Student: How does a small helical binder grip a surface that mixes acidic side chains and polar loops with a few exposed hydrophobic groups? The target is an FCP1 homology domain-containing protein from Paenibacillaceae.

Target sequence: MDTGFTVFLDFDGVLVTKYSTESLGNSEPRFDPECVENFKHIIERLKAKYGEITIIVASNWRFNLNEGTITELLLEQYELDNYLTAANITFLDRLHSKIEGIMSVINEKRLTPSQSVILDDEYLGEELAAYQIRTRSEDGIRDLESLELIILNR

Starting minibinder: MRVRLTPAAARRARRMARQGLALLRELAAEGKSPETLRRVASYIAEHIRRFKRKRRRRQEALQR

Computed backbone of the complex, before any changes:
Amino acid sequence: MDTGFTVFLDFDGVLVTKYSTESLGNSEPRFDPECVENFKHIIERLKAKYGEITIIVASNWRFNLNEGTITELLLEQYELDNYLTAANITFLDRLHSKIEGIMSVINEKRLTPSQSVILDDEYLGEELAAYQIRTRSEDGIRDLESLELIILNR
Amino acid sequence: MRVRLTPAAARRARRMARQGLALLRELAAEGKSPETLRRVASYIAEHIRRFKRKRRRRQEALQR
Repeated sequence: MDTGFTVFLDFDGVLVTKYSTESLGNSEPRFDPECVENFKHIIERLKAKYGEITIIVASNWRFNLNEGTITELLLEQYELDNYLTAANITFLDRLHSKIEGIMSVINEKRLTPSQSVILDDEYLGEELAAYQIRTRSEDGIRDLESLELIILNR
Repeated sequence: MRVRLTPAAARRARRMARQGLALLRELAAEGKSPETLRRVASYIAEHIRRFKRKRRRRQEALQR
């Protein structure tokens, strides 16, 4: 039995929106606080329904920052550590494009749309359409309807 | 005609390029083939292009 739920998580257009503060130095742009709070609510609902959650970082930020830095960003800076540990967070293979990486994980773990979701603002092709909740790039994960779709329409 | 990036967005694009090159050097040190390095370089380039496009569109909207 494969318990749990898998989230393929992009950052740009999902957690980083037009309301995010631009970085003036070498730091990355800040996540939009409203999107971060909505993501915490999504995680909470998914844990309640499926128990264990796996976050797979699909963001192209994985080409800018090492995995430890991104994990620390998520857990400590954005305080997801009330919901997740480092064991819940993994990454697409950095030798794959985003689409190749997602397809590889879906095929290897035999994931279905009922126990996984892709959060991304970009069109990822017809084969991934059933897995994706496509955000609007400028807004990210902002409305409750998206949350309900993840919980109710698996 | 062509909408310019803000100075902040331009600086970020340059930083993304430097970070991408650092990754490529790391992969080379791990012994990855030139073909693999070229593929990853193309993913980095596409990521930067998409960033620039989104920021130009945002700047374009503000100028209306």

Tutor: It has to match charges and cover greasy surface without stranding polar groups away from water. All structures and binding effects here are model predictions, not experimental findings. Each mutant is compared with the parent sequence, the best design so far, and every swap is in the binder.

Student: What does Y43L do? That helix 2 tyrosine rests against target F63, H96 and S97 and hydrogen-bonds to E100.

Tutor: Predicted affinity falls, and the mutant has no reliable bound structure. Leucine probably cannot replace the broad ring.

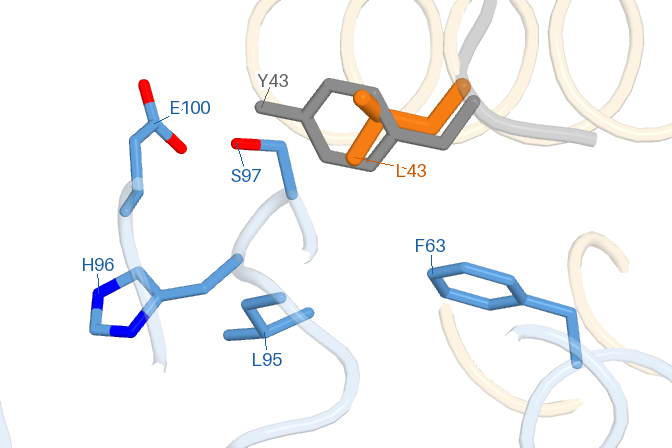
Y43L, with the old side chain gray, the new one orange, and target residues, including F63, H96 and E100, blue. These views use one predicted model apiece and draw its polar contacts as dashes; the discussion ignores those that don't recur across predictions.

Student: What about Y43R with R15Q? In helix 1, R15 pairs with target E28 and hydrogen-bonds to the backbone of N26 and S27.

Tutor: The pair is expected to hurt. Its placement is too uncertain to read contacts, and removing either the ring or the salt bridge could be responsible.

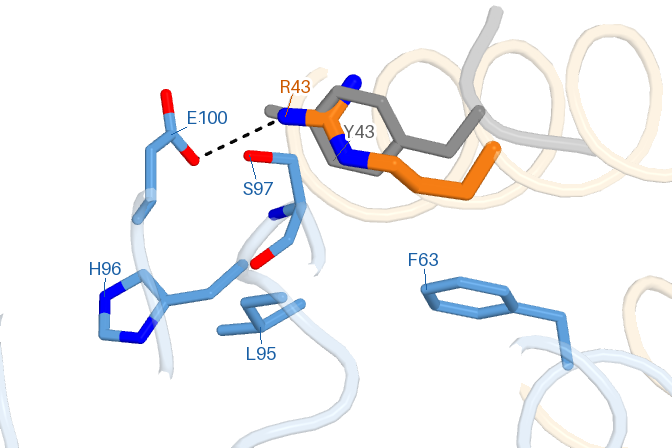
Y43R near target F63, H96 and E100.

Student: Suppose Y43W replaces that tyrosine, while E26L removes a helix 1 salt bridge to target R94.

Tutor: Predicted affinity holds about level, so the parent stays. W43 covers target F63, L95, H96 and S97 without the E100 hydrogen bond. Binder L26 only grazes R94, and binder V40 loses L95. An aromatic ring may matter more at 43 than the hydroxyl.

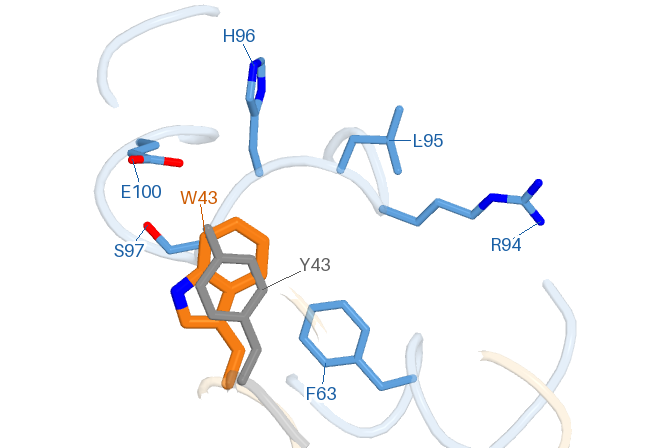
Y43W near target F63, L95, H96 and S97.

Student: And Q19L with R39Q? Q19 in helix 1 lies against target N64, and R39 in helix 2 hydrogen-bonds to target L95's backbone.

Tutor: Predicted affinity falls, with no dependable pose. Leucine may suit the polar neighborhood poorly, or glutamine may not reach the backbone.

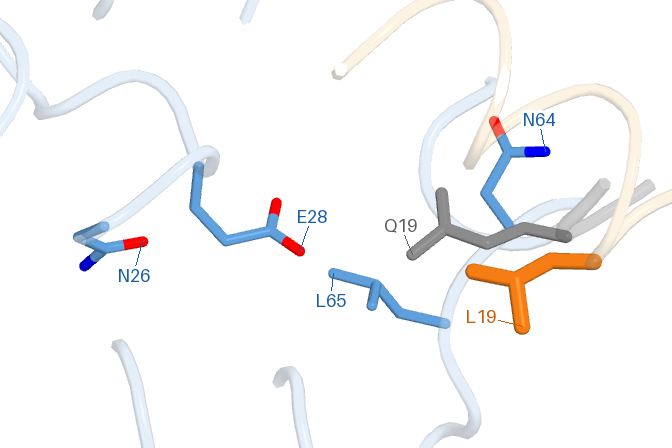
Q19L near target N64 and L65.

Student: Q19F changes the same N64 neighbor. What happens alongside E30Q, at a helix 1 position with no lasting target contact?

Tutor: This is expected to hurt, and the binding mode is unresolved. I suspect the phenylalanine, since it replaces a contacting polar residue, but the swaps aren't separated.

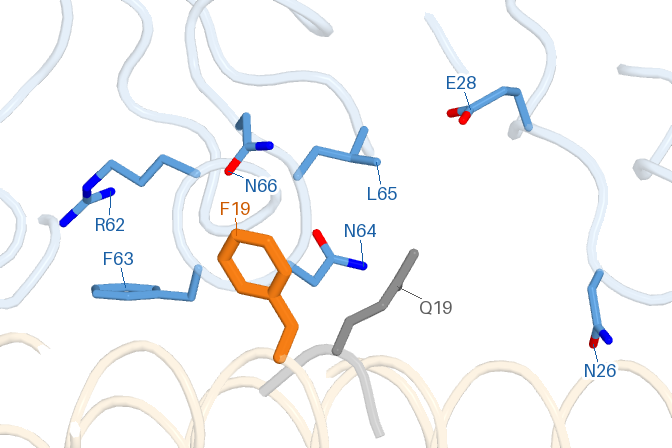
Q19F near target F63, N64 and L65.

Student: R58 in helix 2 only brushes target T17, K18 and E22. How does R58W fare?

Tutor: Predicted affinity rises sharply, and this becomes the parent sequence. W58 nestles against target V16, T17, K18, S137 and E138 and hydrogen-bonds to S137. Its rigid indole probably buries surface that the flexible arginine left open. Elsewhere, binder R55 gains a salt bridge to target D12, binder H47 bonds to N60's backbone, and binder L62 meets K18.

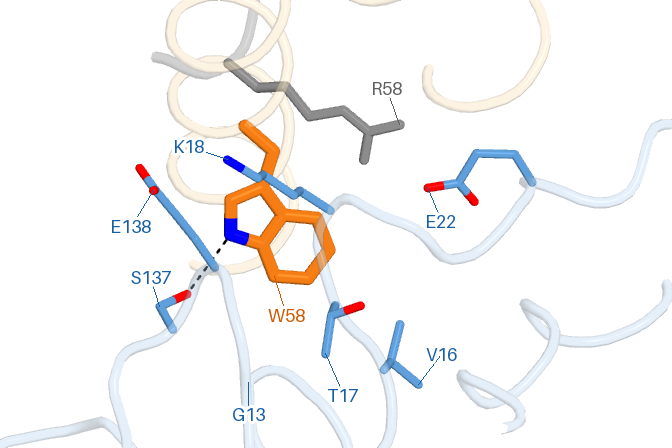
R58W near target V16, T17, K18, S137 and E138.

Student: With W58 in place, what about L23R? That helix 1 leucine touches target F63.

Tutor: It is expected to hurt. R23 hydrogen-bonds to target N66 and L65's backbone, but leaves F63, while binder M16, E26 and K32 lose contacts. The new polar bonds apparently don't repay those losses.

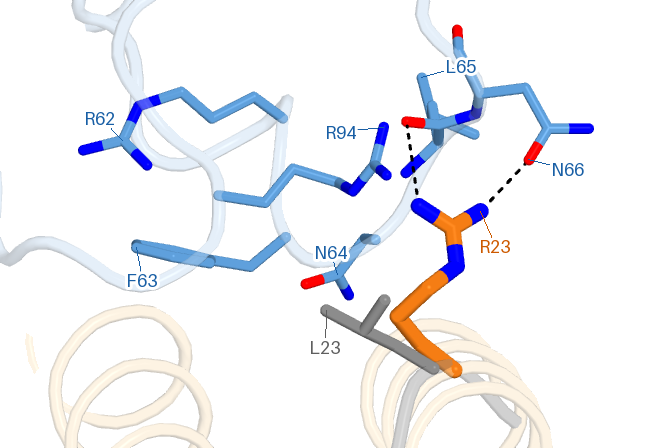
L23R near target F63, L65 and N66.

Student: Next is Y43D with H47Y. Y43 has its usual partners, and H47, a turn along, hydrogen-bonds to target N60 and N64.

Tutor: Predicted affinity falls. Y47 keeps the N64 bond and touches F63, but loses the bond to N60's backbone. D43 packs only against S97 and puts negative charge near target E100, a plausible source of repulsion.

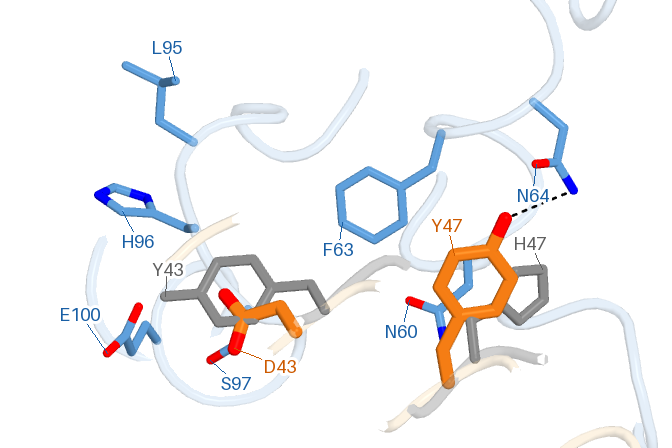
H47Y and Y43D near target N60, F63, N64 and E100.

Student: In this parent, E30 forms a salt bridge with target R94. What does E30K do?

Tutor: Predicted affinity hardly moves, and the parent stays. K30 finds no lasting partner, and binder K32 loses target L95. That bridge seems dispensable, perhaps because water competes for it.

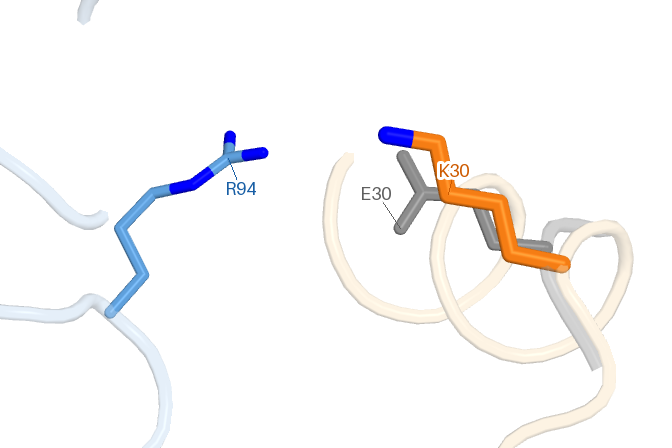
E30K near target R94.

Student: And E30L, at the same bridge, with R55K? R55 in helix 2 pairs with target D12 and E22.

Tutor: Here predicted affinity falls steeply. L30 makes no steady contact, binder K32 loses L95, and K55 keeps only the E22 bridge. Since position 30 tolerated lysine, I suspect R55K: arginine's broad charged group spans two acids more readily.

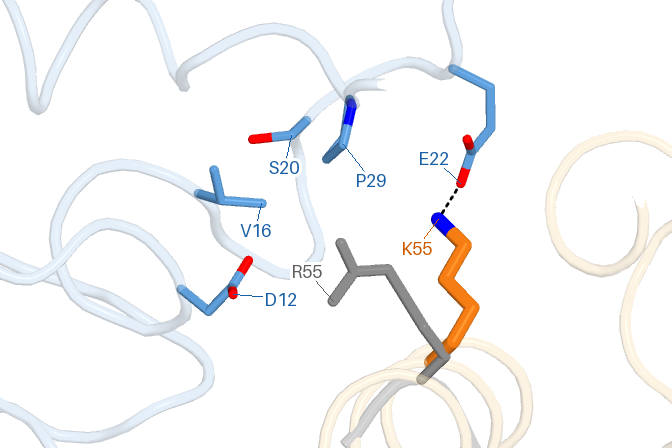
R55K near target D12 and E22.

Student: What if R55L replaces that arginine, together with R12I? In helix 1, R12 pairs with target E22 and E28 and touches P29.

Tutor: These swaps are expected to hurt. I12 merely touches E28, L55 has no steady partner, and other helix 1 contacts shift. Losing both arginines' salt bridges is the likely cost, though the contacts don't explain why the previous mutant suffers more.

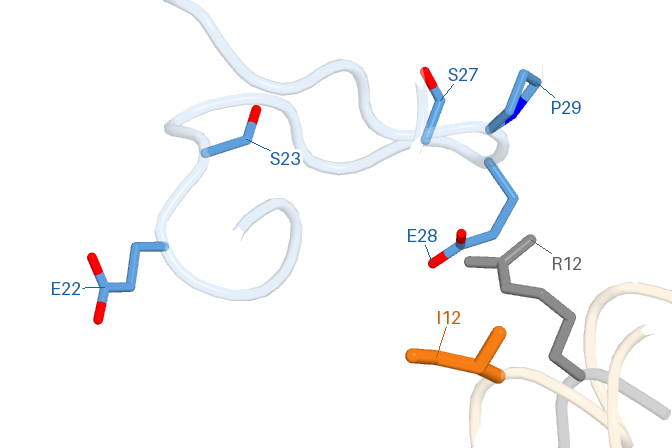
R12I near target E22, E28 and P29.

Student: How about L27P with Y43V? L27 in helix 1 rests on target L95, and Y43 on the F63 patch.

Tutor: A large fall in predicted affinity follows, despite some new polar contacts elsewhere. P27 loses L95, and V43 retains only F63 and S97. Proline may distort the helix, while valine covers less than an aromatic ring.

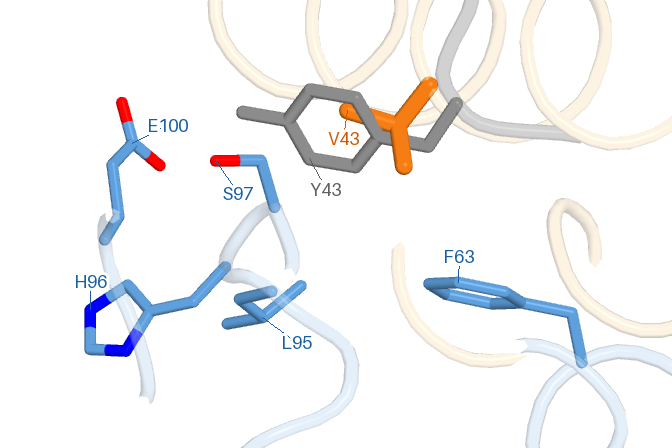
Y43V near target F63, H96 and S97.

Student: L23E changes the leucine on target F63, and K54N changes a helix 2 lysine paired with target D121 and E122. What follows?

Tutor: Together they are expected to hurt badly. E23 gains a bridge to target R94, but binder E26 loses its own, and N54 just skims S137. Giving up both hydrophobic packing and charge pairing could explain it.

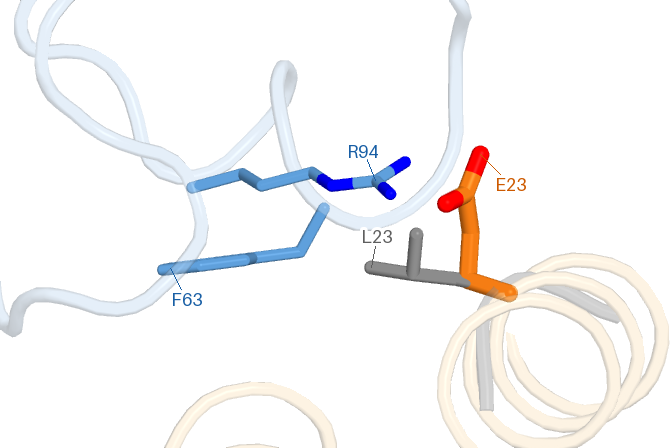
L23E near target F63 and R94.

Student: And R15G with L62F? R15 holds target S27 and E28, while L62, late in helix 2, touches target K18.

Tutor: Predicted affinity falls. F62 keeps K18 and adds target L24, but G15 has no steady contact. Glycine also tends to weaken helices, so it may mask any benefit from the ring.

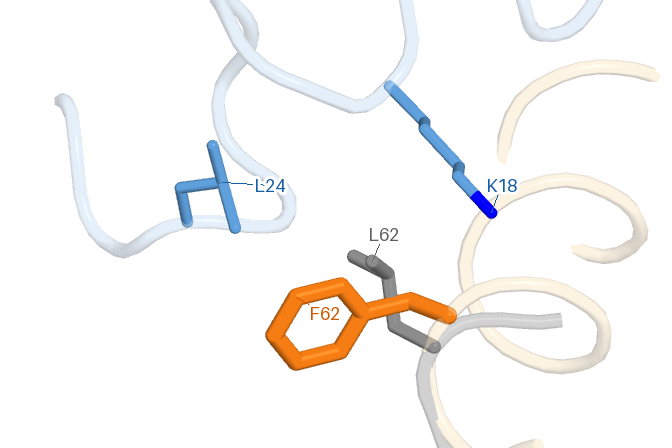
L62F near target K18 and L24.

Student: What does E30Q do alone, in place of the glutamate paired with target R94?

Tutor: Predicted affinity is essentially unchanged, so the parent stays. The bridge goes, as does binder K32's contact with L95. This echoes E30K and points toward Q19F in the earlier pair, although that had a different parent.

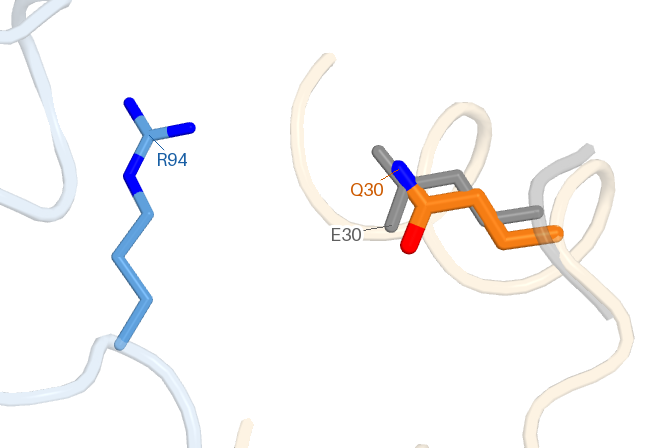
E30Q near target R94.

Student: Consider L27Y with K54R, changing the leucine on target L95 and the lysine between target D121 and E122.

Tutor: The combination is expected to hurt. Y27 touches R94 and L95, and R54 keeps both bridges while adding target D12 and S137. However, binder E26 and E30 both lose R94. Tyrosine may crowd that region, but the contacts don't settle the cause.

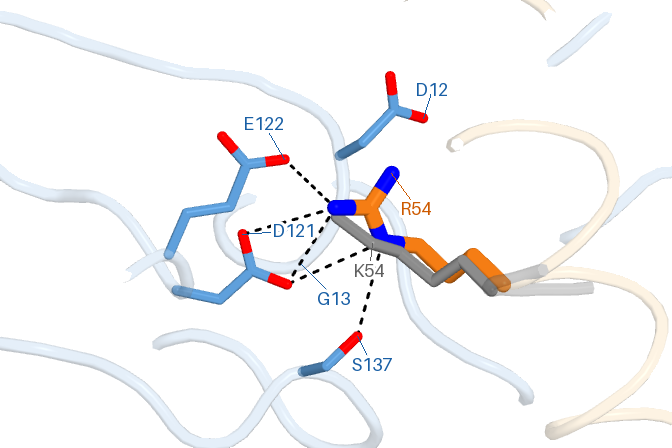
K54R near target D12, D121, E122 and S137.

Student: What about K32Y with I44L? K32, in the loop between the helices, touches target L95, and I44 in helix 2 touches target F63.

Tutor: Predicted affinity rises, and both swaps enter the parent sequence. Each keeps its partner. Binder L23 moves from target F63 to N64 and L65, binder H47 gains W61, and binder E26 loses R94. Tyrosine may cover L95 better, or leucine may fit F63 better; neither is tested alone.

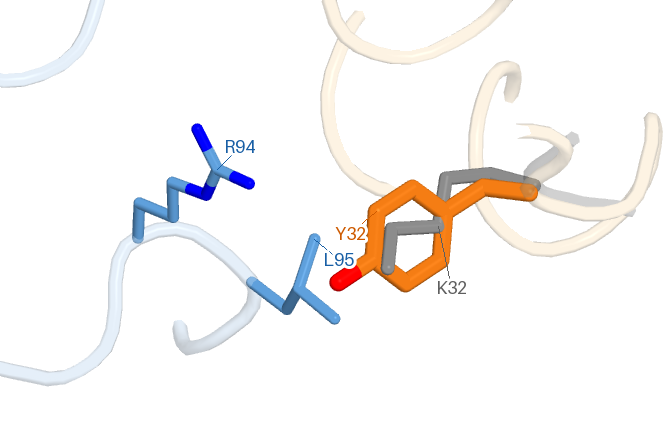
K32Y near target R94 and L95.

Student: Which design comes out best overall?

Tutor: The one carrying K32Y, I44L and R58W. Its interface is confidently modelled, and its predicted affinity is far above the start's.

Final sequence: MRVRLTPAAARRARRMARQGLALLRELAAEGYSPETLRRVASYLAEHIRRFKRKRRRWQEALQR

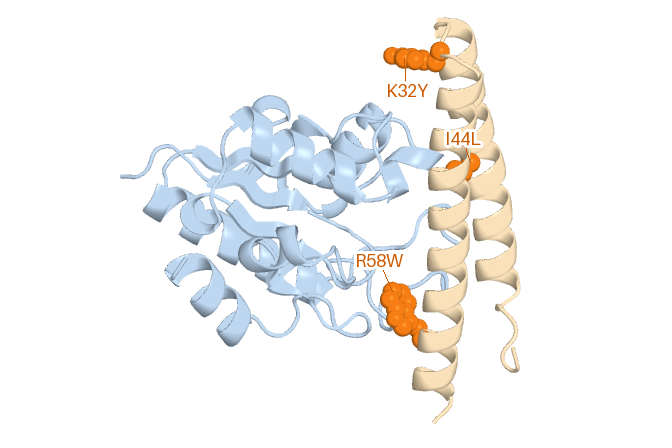
The final complex, with the target pale blue, the binder pale orange, and side chains that differ from the start as orange spheres.

Student: So what does this target want from a binder?

Tutor: The predictions favor two well-covered patches with matched charges between them. One takes tryptophan at binder position 58, against target V16, T17, K18, S137 and E138, the clearest single gain. The other, around target F63 and L95, favors an aromatic at binder 43, supported by leucines at 23, 27 and 44 and tyrosine at 32.

They also favor keeping binder K54 by target D121 and E122, R55 by D12 and E22, R12 by E22 and E28, and polar Q19 and H47 by N64, though that evidence comes from paired swaps. Position 30 tolerates lysine or glutamine. The predictions argue against non-aromatic residues at 43, charge at 23, glycine or proline within helix 1, and stripping the positive side chains that face the target's acids.